Mutations in a minibinder and their predicted effects on binding to an MmcQ/YjbR protein

The target was an MmcQ/YjbR family DNA-binding protein from Mucilaginibacter: MPNAYQTVNVLKLIRETLLPLPGTREGNRLGDIGFYIQKKLLCLLKADGETLSLYHHDRDILIAANPDIYYITPHFQNYPYVLVRLPLIADEELIPLLINAWKLKANKTQLKAFEMLTKPGA

The starting design was a 71-residue helical minibinder: ESEEELLERYASEIVNAPDSKESLKKFEKIKEEIEKKFPDKGEELIKKLHRKLILLLPKHRLKNGGSDDNQ

A model of the two together, with the target as the first chain:
């Protein structure tokens, strides 16, 4: 039962996960909502509000592990991205994927700043 | 060996493969092994293994540097 409430909540989750990370910004890309680190694309929330295009080097393992959630279209065949069916993915699975996409594109200064953010309460 | 120790060992085998294609082959073999050894809870264990790989694979690939030469 996909509904507008679920779609709004997932956008909020992506924003809350990515925007606090050093260098991350939100922008428009051909009508989709894009999340970037500097000029590098991390992910695109597609206009349907239910599909996320996400940077990932090992997307074939994701698809093999859970093809109900993860897939590609022919457009992505030679690009390191995976499509995610957002209504089907749990928050605790999505959050690390978003952060890892950021880590793969972040520079050393940004990675060090991230470590300070994730451990300040210890 | 506890379930957590087993899953950590399997994750290590997958991550330490030479490349993504070999990692995938090891993952497929390990899935079959889990389903055979744990017919009642295999899907749960495979899901837990998958979550470990989400955290570990990007870290390992950063060391090897994917071929992302030009945009």
């Amino acid at each position: 039962m996909p509904n507008a409430y679920q779609t709004v909540n997932v956008l909020k989750l992506i924003r809350e996960t990515l925007l606090p990370l050093p260098g991350t910004r939100e922008g428009n890309r051909l009508g989709d909502i894009g999340f970037y680190i500097q000029k590098k694309l991390l992910c695109l929330l597609k206009a349907d509000g239910e599909t996320l295009s996400l940077y990932h080097h090992d997307r074939d393992i994701l698809i093999a592990a859970n093809p109900d959630i993860y897939y590609i279209t022919p457009h992505f065949q030679n690009y390191p991205y995976v499509l995610v069916r957002l209504p089907l993915i749990a928050d605790e699975e999505l959050i690390p994927l978003l952060i890892n996409a950021w880590k793969l594109k972040a520079n050393k200064t940004q990675l060090k700043a991230f470590e300070m953010l994730t451990k300040p309460g210890a | 060996e506890s379930e957590e120790e087993l899953l950590e060992r399997y994750a290590s085998e997958i991550v330490n493969a030479p490349d993504s294609k070999e990692s995938l082959k090891k993952f497929e073999k390990i899935k079959e092994e889990i389903e055979k050894k744990f017919p009642d809870k295999g899907e749960e264990l495979i899901k837990k293994l998958h979550r470990k790989l989400i955290l570990l694979l990007p870290k390992h690939r950063l060391k090897n540097g994917g071929s992302d030469d030009n945009q």

The target site combined nonpolar residues (I61, L62, A64, A65, P96, L97) with acidic ones (D58, D60, E92, E93) and the lysines K103 and K105. All structures, and all gains, losses and neutral effects, were computed rather than measured. Mutations always refer to the binder, and each variant was made from the working design, the best at that point.

The first variant combined K31W in helix 2 with I54Y and L62V in helix 3. The starting design had no reliable placement on the target, so the original contacts were unknown. Predicted affinity stood below that of the start. The variant could not be placed either, leaving the decline unexplained.

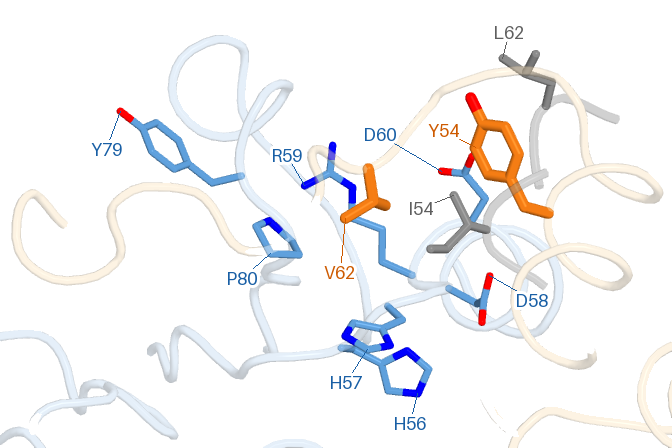
I54Y and L62V near target H57, D58 and Y79, with the old binder overlaid on the new pose, old side chains gray, new ones orange and target residues blue. Dashes in these pictures mark polar contacts in a single prediction; the text counts only contacts that most of the models share.

H50L replaced a helix 3 histidine whose contacts were likewise unknown. The computed outcome was strongly positive for binding, and this became the working design. The binder now adopted a well-defined pose, with L50 against target L62 and A65. Leucine probably suited this nonpolar patch better than the polar imidazole.

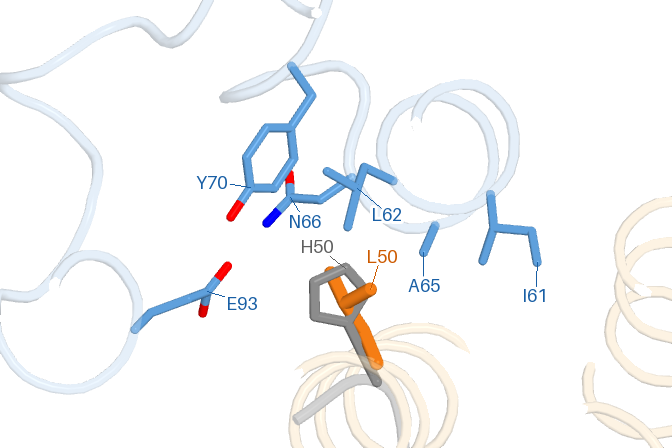
H50L beside target I61, L62 and A65.

K31I changed a helix 2 lysine that grazed target A64. The variant looked like a far worse binder in the model and had no reliable pose. Such slight contact did not explain the loss, although β-branched isoleucine may have suited the helix less well.

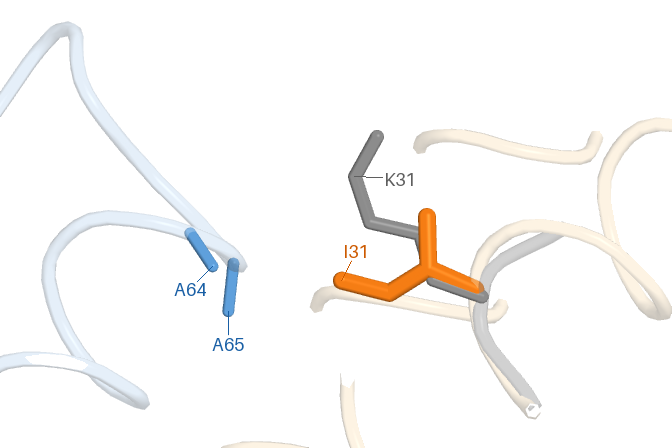
K31I overlaid on the earlier pose, near target A64 and A65.

L55T altered a helix 3 leucine resting on target P96. With it, the binder was predicted to grip about as well as before, and the mutation was not kept. Threonine only brushed target P96 and N100, suggesting that close packing here mattered little.

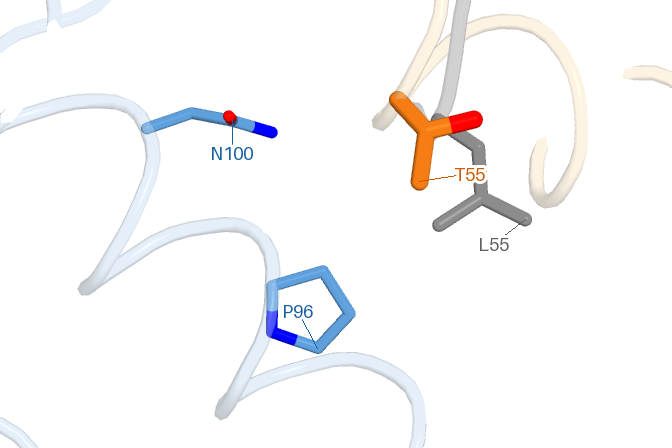
L55T beside target P96 and N100.

F27S removed a helix 2 ring that covered target I61, A64 and A65. Predicted binding deteriorated sharply. The binder's position became uncertain, probably because small, polar serine could not replace that hydrophobic surface.

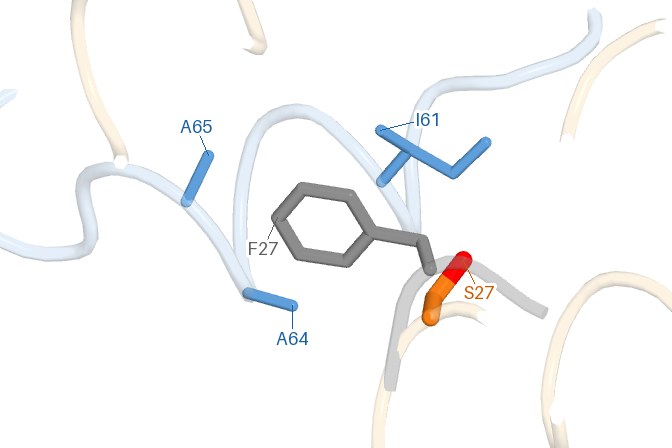
F27S overlaid on the earlier pose, near target I61, A64 and A65.

K31M, L57K and D68S came together. Binder L57 in helix 3 had leaned on target D58, while K31 and loop residue D68 had skimmed target A64 and H57, respectively. Modelled binding was greatly reduced. No dependable pose remained, and the loss could not be assigned to one mutation.

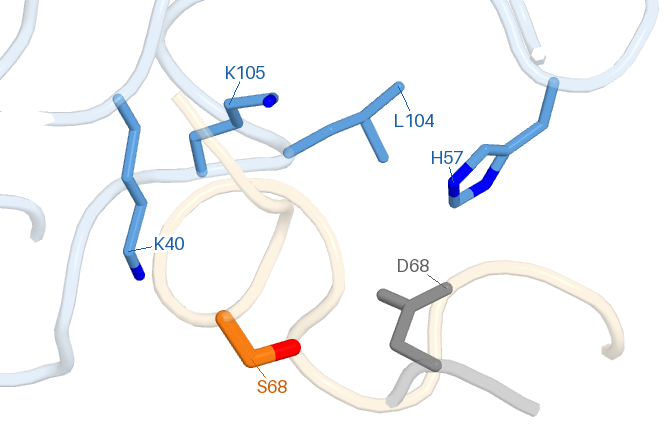
D68S overlaid on the earlier pose, near target H57, L104 and K105.

S20Y replaced a helix 2 serine hydrogen-bonded to target D58. Predicted affinity stood far below that of the working design. Tyrosine lay against target D58, D60 and I61 and formed hydrogen bonds with D60, including its backbone. These added contacts did not account for the decline.

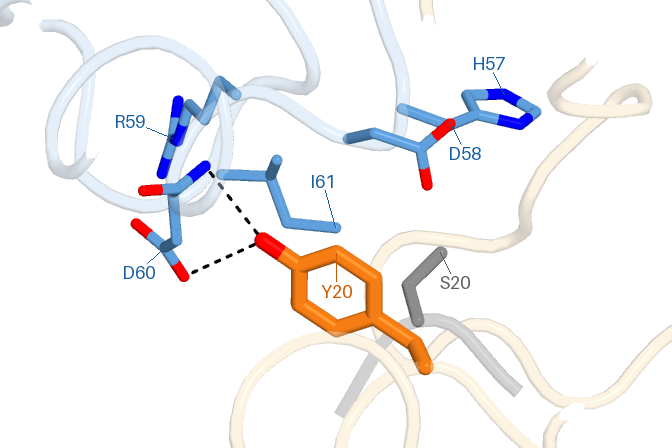
S20Y beside target D58, D60 and I61.

F27M exchanged the ring over target I61, A64 and A65 for a flexible chain. The computed outcome was negative for binding. Methionine reached target I61 and A65 but not A64, whose backbone gained a hydrogen bond from binder K31. A broad ring probably covered the patch better.

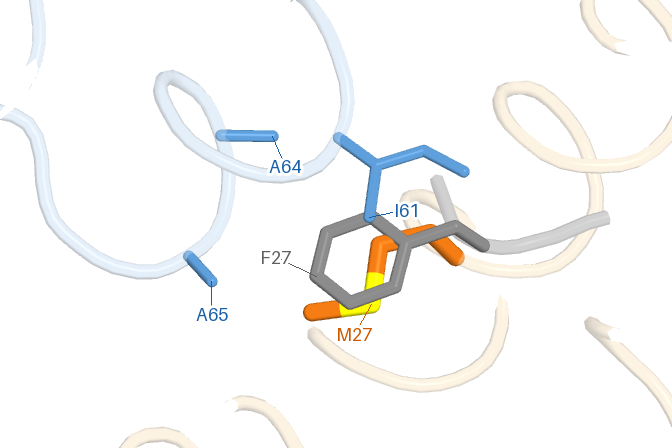
F27M facing target I61, A64 and A65.

L50V shortened the side chain seated on target L62 and A65. In the model, this looked like a much poorer binder. Valine scarcely reached either residue, suggesting that the position needed length as well as hydrophobicity.

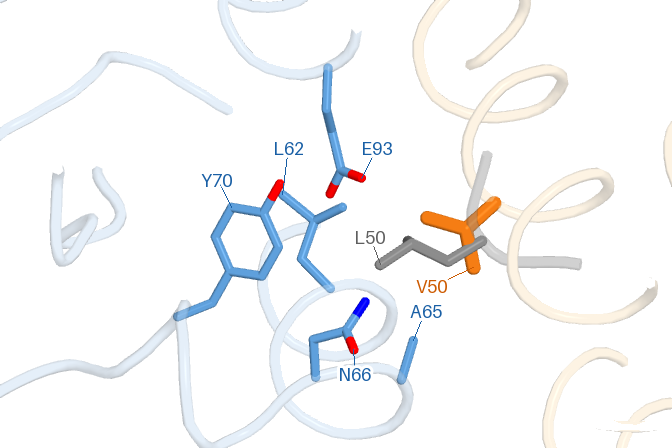
L50V beside target L62 and A65.

R51W removed a helix 3 arginine that formed salt bridges with target E92 and E93. The binder was predicted to grip less well. Tryptophan lay against both glutamates, and binder I54 lost its packing with target L62. A neutral ring was probably a poor substitute for charge pairing.

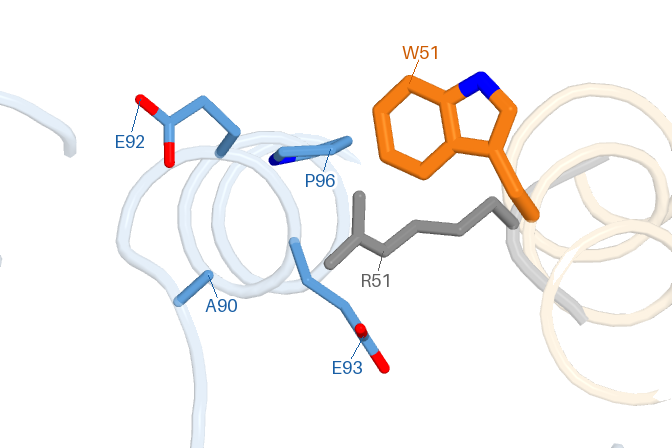
R51W beside target E92 and E93.

I54H changed a helix 3 residue nestled among target L62, E93, P96 and L97, with its backbone hydrogen-bonded to target N100. Predicted binding deteriorated greatly. The pose shifted: histidine kept only target L97 and gained a hydrogen bond to target H56, while binder K31 met target A65. The polar ring apparently fitted this largely nonpolar surface poorly.

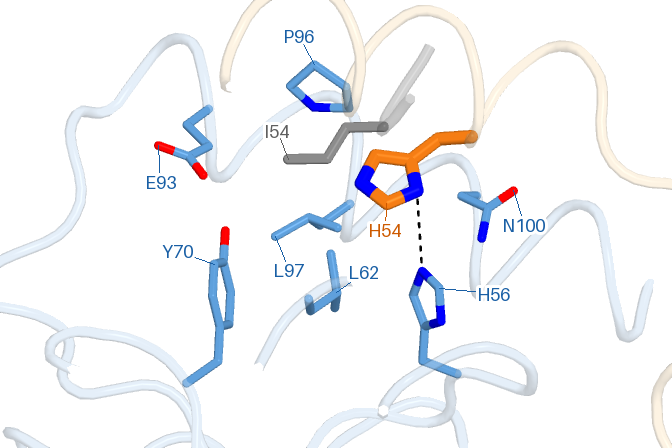
I54H among target H56, L62, P96 and L97.

L50M, R61Q and L62V altered helix 3 together. Binder L50 had contacted target L62 and A65, R61 had formed a salt bridge with target D58, and binder L62 had rested on target K103 and L104. Computed binding was much reduced, and no trustworthy pose emerged. Losing the charge pair may have contributed, but was not tested alone.

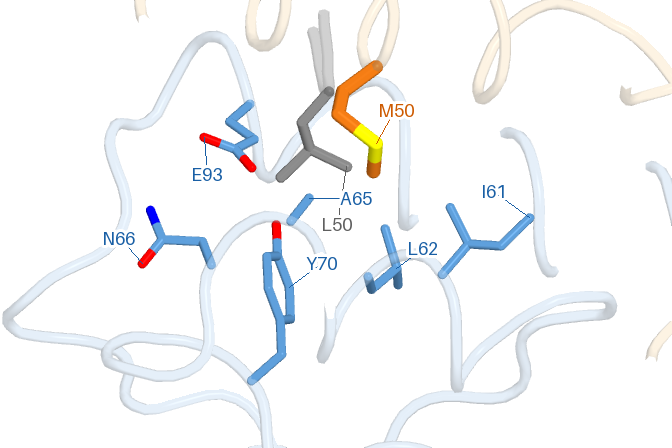
L50M near target L62 and A65.

I14V in helix 1 was combined with S20P and L62I. The original residues had, respectively, grazed target I61, hydrogen-bonded to target D58 and rested on target K103 and L104. Predicted affinity stood above that of the working design, and all three mutations were carried forward. Binder V14 and I62 preserved the earlier contacts, while P20 lay against target H57 and D58. Proline may have stiffened the start of helix 2, although its contribution was not isolated.

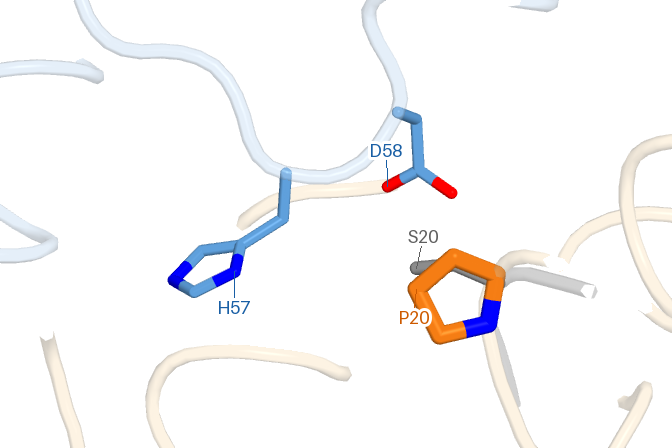
S20P beside target H57 and D58.

K47R, L53V and L55M changed helix 3 residues that had, respectively, brushed target N66, brushed target I61 and rested on target P96. The computed outcome was negative for binding. R47 grazed target N66 and I69, V53 had no stable contact, and M55 retained target P96. Binder P20 also lost target H57, but no single cause could be identified.

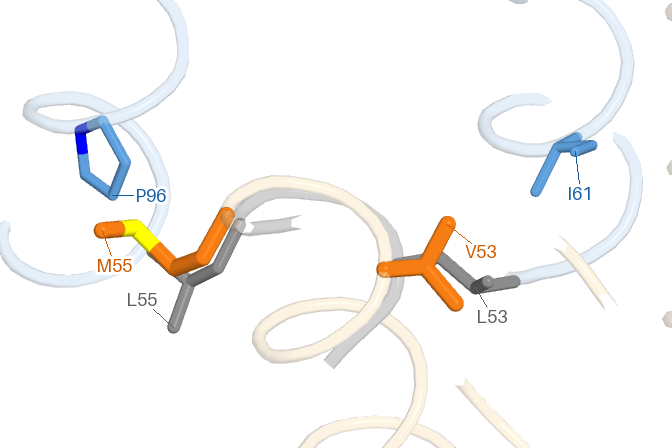
L55M and L53V near target P96 and I61.

F27L placed a smaller, aliphatic residue where the ring spanned target I61, A64 and A65. The variant looked like a worse binder in the model. The pose shifted, leucine retained only target I61, and binder P20 lost target H57. New contacts from binder K31 to target A64 and binder L57 to target I61 apparently did not compensate.

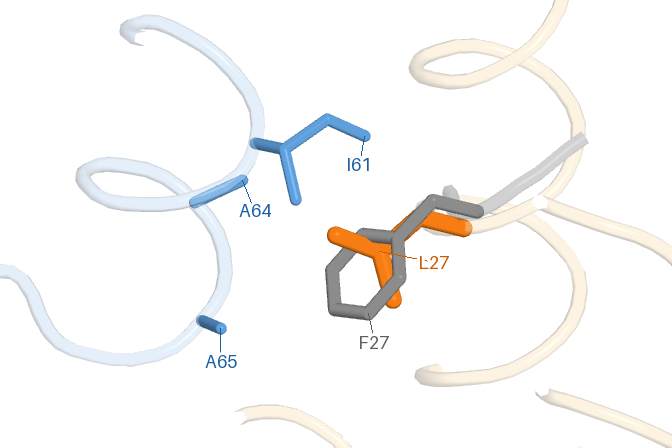
F27L facing target I61, A64 and A65.

F27L was then joined by the loop mutations G66N and S67I; G66 had skimmed target H57, and S67 had no stable partner. This binder was expected to grip less well than the working design. Neither new loop residue engaged the target steadily, and L27 again reached only target I61, so the decline plausibly reflected F27L.

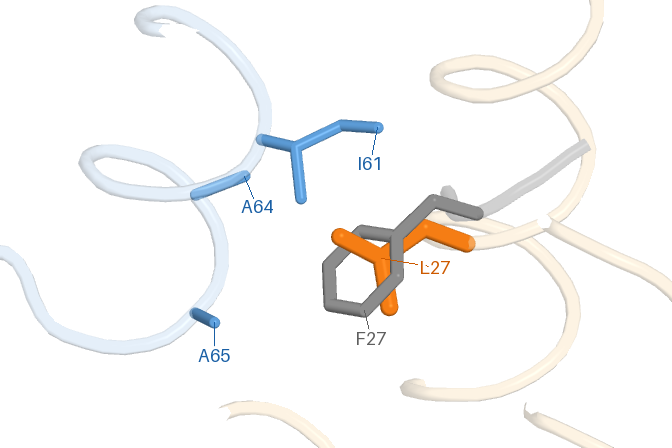
F27L in the variant with G66N and S67I, near target I61, A64 and A65.

L55I swapped the leucine on target P96 for its β-branched isomer. Predicted binding held steady, and the working design kept leucine. Isoleucine still rested on target P96; together with L55T, this suggested a tolerant position.

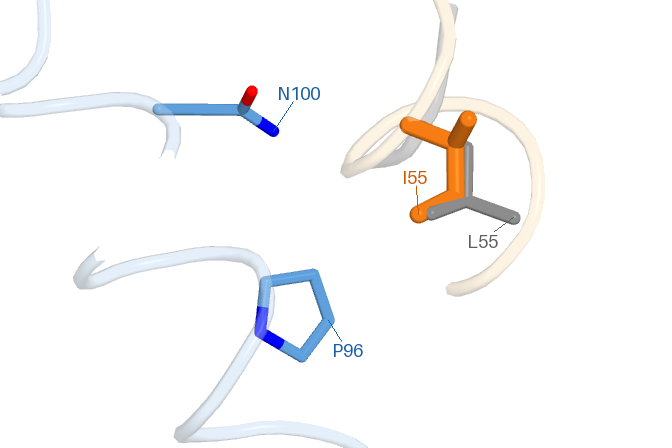
L55I beside target P96 and N100.

F27L was also combined with D68L and D69E. In the binder's loop, the D68 backbone had hydrogen-bonded to target K105, and D69 had grazed target L41 and Y81. Modelled binding was sharply reduced. L27 kept only target I61, both loop positions disengaged, and binder P20 and R51 lost their packing against target H57 and E93, respectively. The drop exceeded that for F27L alone, suggesting an added cost from one or both loop mutations.

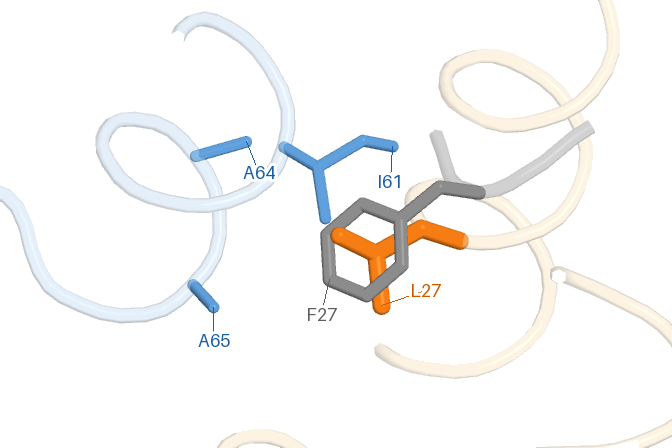
F27L in the variant with D68L and D69E, near target I61, A64 and A65.

The best design overall carried I14V, S20P, H50L and L62I, and was predicted to bind far better than the start: ESEEELLERYASEVVNAPDPKESLKKFEKIKEEIEKKFPDKGEELIKKLLRKLILLLPKHRIKNGGSDDNQ

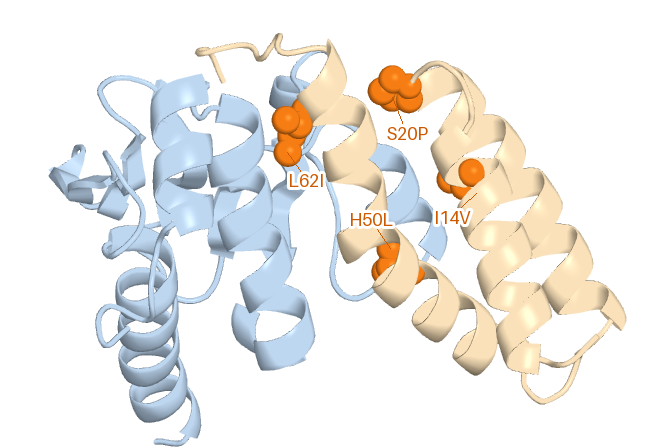
The final complex, with the target pale blue, the binder pale orange and the side chains that differ from the start as orange spheres.

The predictions favored a nonpolar core on binder helices 2 and 3: an aromatic ring at 27 over target I61, A64 and A65, leucine at 50 reaching target L62 and A65, and isoleucine at 54 among target L62, P96 and L97. Around it, binder arginines at 51 and 61 paired with target E93 and D58. Binder P20 and I62 added packing at the edges, though they were favored only as a set with V14, while position 55 tolerated threonine or isoleucine. The predictions disfavored smaller or more polar residues in the core, loss of the charge at 51, tyrosine at 20 and isoleucine at 31.